# An antibody Fv against a bacterial antibiotic biosynthesis monooxygenase

The target, antibiotic biosynthesis monooxygenase: MTIVAIFEAVAGREDELAAALAALVAPTRAEDGCLDYDLHRDLERPGRFLFYENWTTRAAWNAHMESPHLRRHRETSPPLVARAEILQMEPTEGPD

The starting Fv, numbered sequentially along each chain: VH: EVQLVQSGAEVKKPGASVKVSCKASGYTKRDPYAYWVRQAPGQGLEWIGEILIVSGITNFNEKFKSRATLTVDTSTSTAYLELSSLRSEDTAVYYCARGDFRQYWGQGTLVTVSS VL: DIQMTQSPSSLSASVGDRVTITCKASQNIKSWLAWFQQKPGKAPKGLIYSASKLQSGVPSRFSGSGSGTDFTLTISSLQPEDFATYYCQQDWSLPLTFGQGTKVEIK

All structures and binding effects described here are predicted by computation, and none has been measured.

## The light-chain tryptophans and CDR-H3

What happens with heavy-chain S55T + light-chain W32F?

Prediction: The ranking is essentially unchanged, so the starting design remains the reference, the best design so far. Threonine meets target E16 as serine does. The smaller light-chain ring keeps target P68 and H69, trading P27 and E31 for S67. Elsewhere, light-chain D91 loses its salt bridge to target R72, which heavy-chain Y33 now contacts.

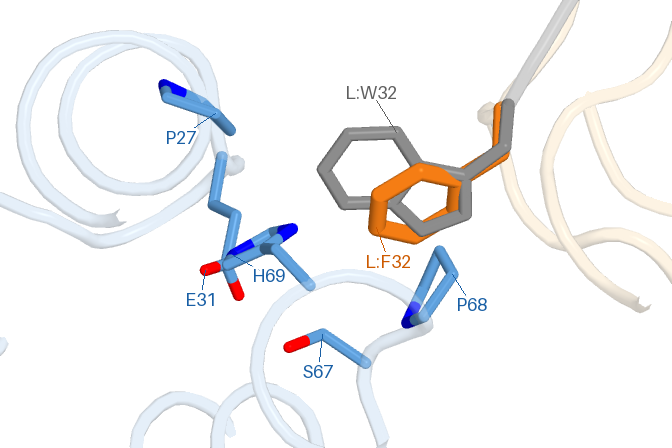
Light-chain W32F, old side chain in gray and new in orange, with target P27, E31, S67, P68 and H69 in blue. Here and below, any dashes link polar atoms that lie close in one sampled model; a bond that most other predictions lack is treated as absent in the text.

How does heavy-chain F101I fare?

Prediction: It is a far poorer predicted binder. In the reference, this CDR-H3 phenylalanine rests against target P27 and A30, whereas the variant cannot be placed reliably. A flat ring may cover these small nonpolar residues better than branched isoleucine.

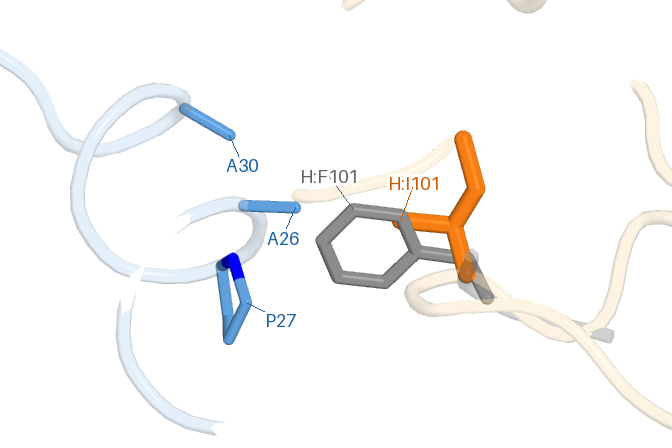
Heavy-chain F101I with target A26, P27 and A30.

What about light-chain W92R?

Prediction: This is expected to reduce affinity sharply. The CDR-L3 tryptophan lies against target P68 and R71, with a backbone hydrogen bond to R71. The variant's placement is uncertain, but exchanging a broad ring for a positive charge beside an arginine plausibly costs packing and adds repulsion.

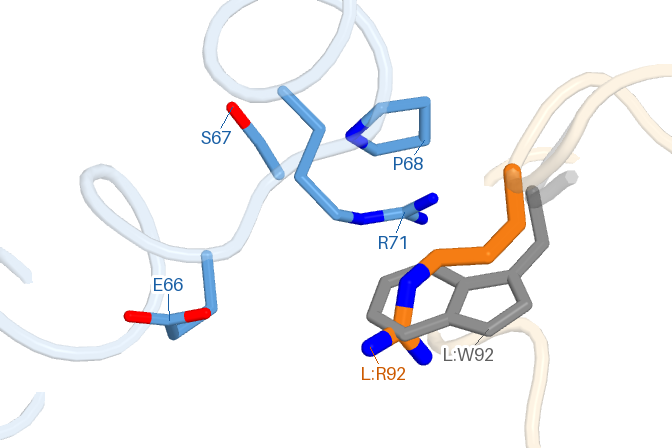
Light-chain W92R, overlaid on the reference pose, with target P68 and R71.

And heavy-chain D100E + F101W with light-chain L94A?

Prediction: The combination ranks lower. In the reference, heavy-chain D100 meets target A26, heavy-chain F101 covers target P27 and A30, and light-chain L94 contacts target R72. No dependable structure emerges, and the loss cannot be assigned to one substitution.

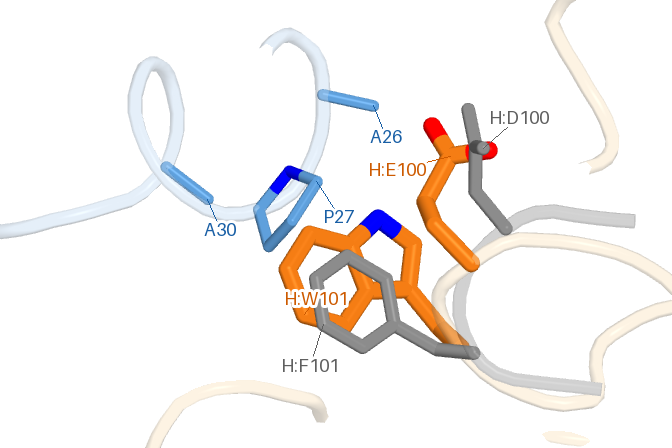
Heavy-chain D100E + F101W with target A26, P27 and A30.

## CDR-H2 and the light chain near target A30

What follows from heavy-chain V54L + S55T?

Prediction: The pair is predicted to stabilize the complex, and the variant becomes the reference. Heavy-chain position 54 still contacts target A19, and 55 still contacts target E16. Slightly larger side chains may fit this helix more closely, though neither substitution is tested alone.

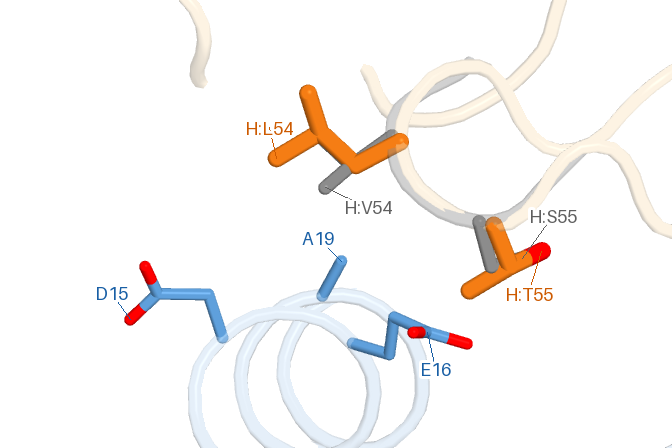
Heavy-chain V54L + S55T with target D15, E16 and A19.

Where does heavy-chain L52F rank?

Prediction: It ranks lower than the new reference. The ring keeps leucine's contact with target A20 and adds T76. However, heavy-chain T55 leaves target E16, and heavy-chain R102 approaches the likewise positive target R72, which may outweigh the added packing.

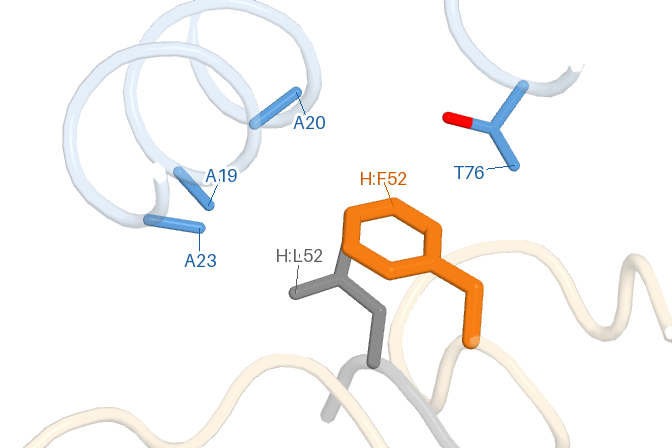
Heavy-chain L52F with target A19, A20, A23 and T76.

What does light-chain Y49R + L96F do?

Prediction: The result is a predicted loss. The framework tyrosine sits against target A30, which arginine only grazes. Phenylalanine contacts target R72 more fully than leucine, but the salt bridge from light-chain D91 disappears. Either substitution could be responsible.

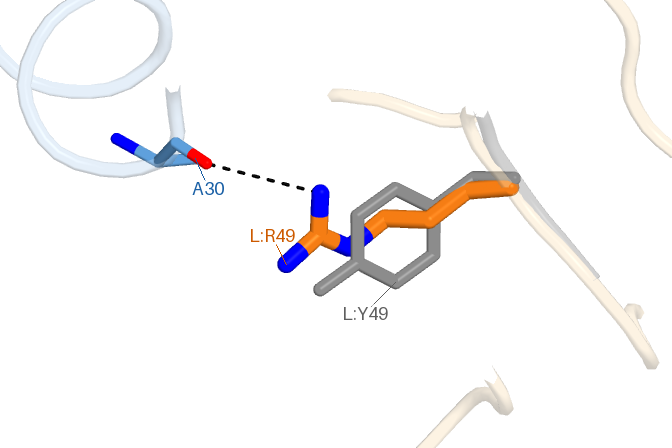
Light-chain Y49R near target A30, with the reference overlaid on the new pose.

How about heavy-chain L52T + L54F with light-chain Y49R?

Prediction: This step is predicted to destabilize the complex greatly. The replaced residues contact target A20, A19 and A30, respectively, and the variant has no trustworthy placement. Polar or oversized replacements may suit these alanines poorly.

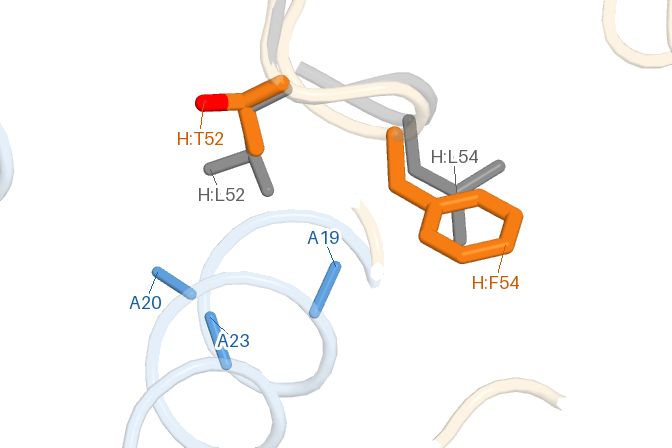
Heavy-chain L52T + L54F, overlaid on the reference pose, with target A19, A20 and A23.

What comes of light-chain S50V?

Prediction: It is expected to enhance affinity and is carried forward. Serine and valine alike only brush target A30, and light-chain D91 loses its salt bridge to target R72. The contacts do not explain this gain.

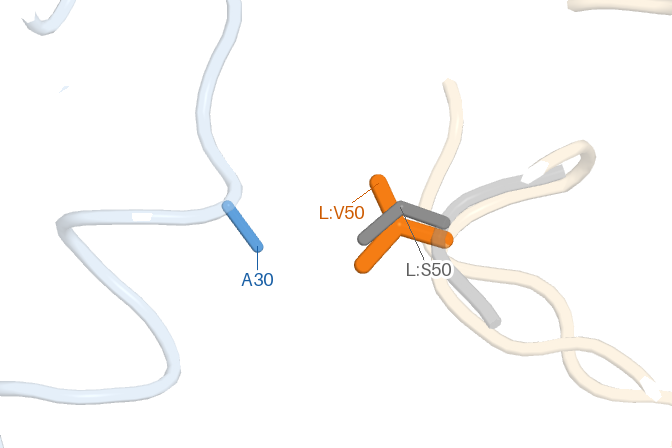
Light-chain S50V with target A30.

## CDR-H2 and CDR-L3

How does heavy-chain L52F + light-chain D91Y compare?

Prediction: It ranks far lower. Phenylalanine again spans target A20 and T76, while heavy-chain T55 loses target E16. Light-chain residue 91 scarcely reaches target P68 in either form. Removing a negative charge near target R72 may hurt, although this reference already lacks the salt bridge.

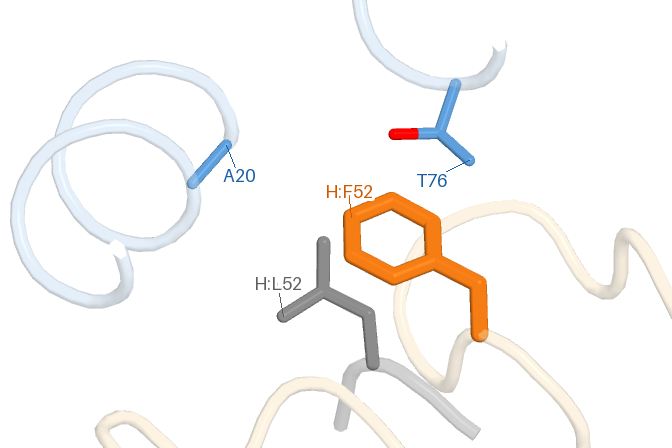
Heavy-chain L52F with target A20 and T76.

And heavy-chain L52F alone, on this reference?

Prediction: The variant is a poorer predicted binder. The ring contacts target A20, just as leucine does. Heavy-chain D100 loses target A26 and heavy-chain R102 nears target R72, so the cost may arise elsewhere in the interface.

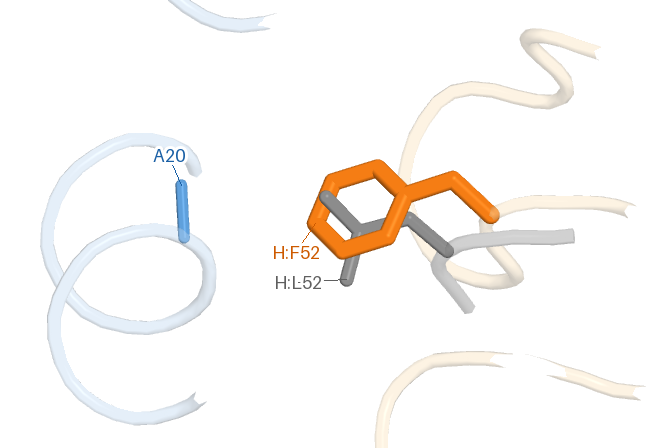
Heavy-chain L52F with target A20.

What is the effect of heavy-chain L54V + light-chain W92Y?

Prediction: A large predicted loss follows. Valine keeps target A19 and adds E16. Tyrosine retains the backbone hydrogen bond to target R71 but gives up tryptophan's packing against P68 and R71. That lost packing is a plausible cause, though the return to valine may contribute.

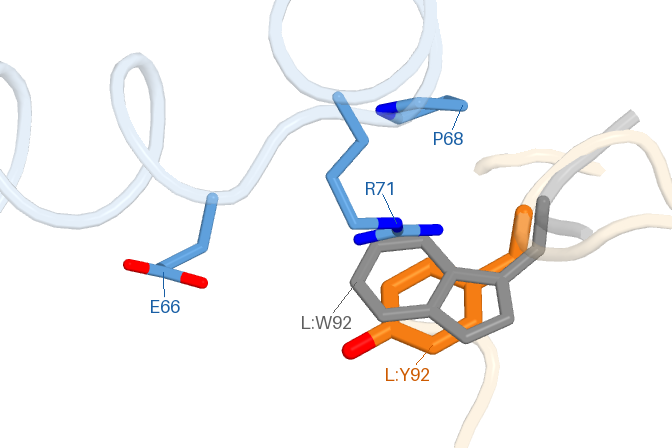
Light-chain W92Y with target E66, P68 and R71.

## Around target R72 and T76

What happens with heavy-chain L52F + N59L and light-chain L96V?

Prediction: This is a better predicted binder and becomes the reference. Heavy-chain F52 extends from target A20 to T76 and S77. Heavy-chain L59 lies against target R72, E75 and T76, where asparagine hardly makes contact. Light-chain residue 96 stays at the margin of target R72, and heavy-chain Y33 gains a hydrogen bond to target T76.

Broader nonpolar coverage of this helix may explain the gain. Since L52F alone ranks lower on earlier references, its effect may depend on its companions.

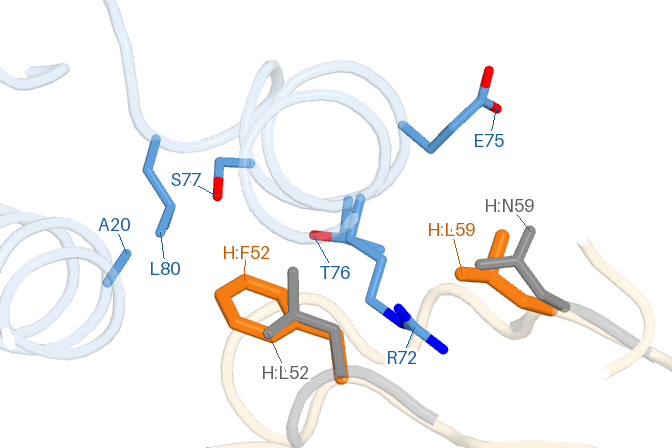
Heavy-chain L52F + N59L with target A20, R72, E75, T76 and S77, the previous reference overlaid on the new pose.

How does light-chain L94Y fare?

Prediction: It is expected to reduce affinity substantially. Neither side chain makes much contact with target R72. Heavy-chain Y33, however, leaves target T76 and hydrogen-bonds to R72, while heavy-chain E50 loses its packing against that arginine. The bulkier residue may act indirectly by disturbing this arrangement.

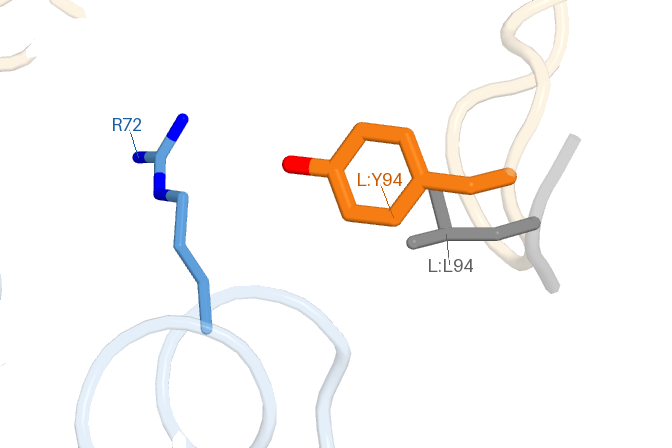
Light-chain L94Y with target R72.

What about heavy-chain Y33D + light-chain L94I?

Prediction: The pair ranks far lower. Heavy-chain Y33 contacts target R72 and hydrogen-bonds to T76 in the reference, while light-chain L94 only skims R72. The variant's binding position is unresolved. Aspartate probably cannot replace the ring's reach and surface, but its effect is not isolated.

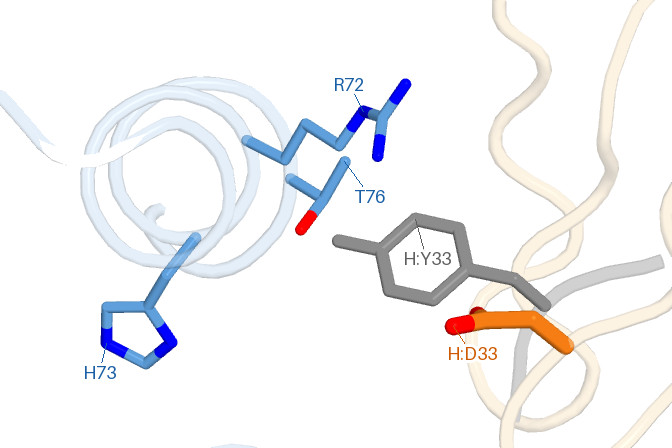
Heavy-chain Y33D with target R72, H73 and T76.

What does heavy-chain F52Y do?

Prediction: It is predicted to destabilize the complex strongly. Tyrosine keeps target T76 and S77 but loses A20, and heavy-chain L59 parts from target R72. The added hydroxyl may be too polar or too bulky for this space between helices.

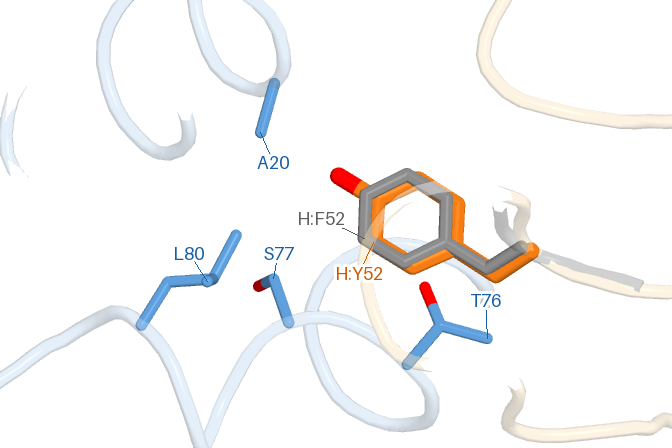
Heavy-chain F52Y with target A20, T76, S77 and L80.

## The whole interface

The best design carries heavy-chain L52F + V54L + S55T + N59L and light-chain S50V + L96V. It ranks far higher than the start, and its interface is modelled with confidence.

Its sequence: VH: EVQLVQSGAEVKKPGASVKVSCKASGYTKRDPYAYWVRQAPGQGLEWIGEIFILTGITLFNEKFKSRATLTVDTSTSTAYLELSSLRSEDTAVYYCARGDFRQYWGQGTLVTVSS VL: DIQMTQSPSSLSASVGDRVTITCKASQNIKSWLAWFQQKPGKAPKGLIYVASKLQSGVPSRFSGSGSGTDFTLTISSLQPEDFATYYCQQDWSLPVTFGQGTKVEIK

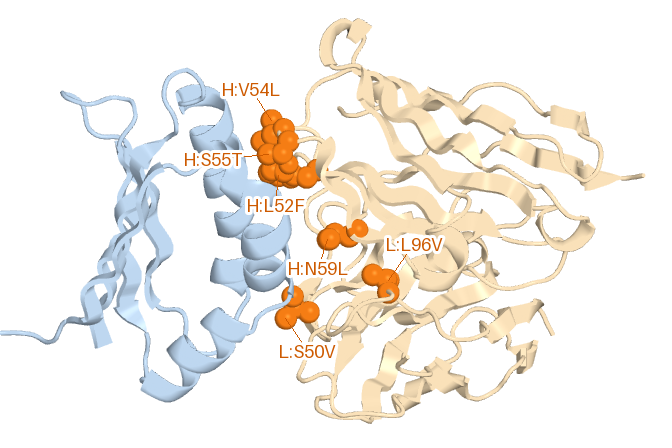
The final complex, with the target pale blue, the binder pale orange and side chains that differ from the start as orange spheres.

What does this target want from a binder? The predictions favor largely nonpolar coverage from CDR-H2. Heavy-chain L54 covers target E16, A19 and A20, while heavy-chain T55 meets target P79 and L80 and hydrogen-bonds to the T76 backbone. Heavy-chain F52 and L59 flank target T76, and are favored as a set with light-chain V96. Valine is also favored at light-chain 50, for reasons that remain unclear.

The predictions also favor keeping heavy-chain Y33 against target R72 and T76, heavy-chain F101 against target A26 and P27, and light-chain W92 against target P68. Acidic heavy-chain E50 and light-chain D91 both form salt bridges with target R72 in the final model.

The clearest substitutions to avoid, each a large predicted loss on its own, are heavy-chain F101I and F52Y and light-chain W92R and L94Y.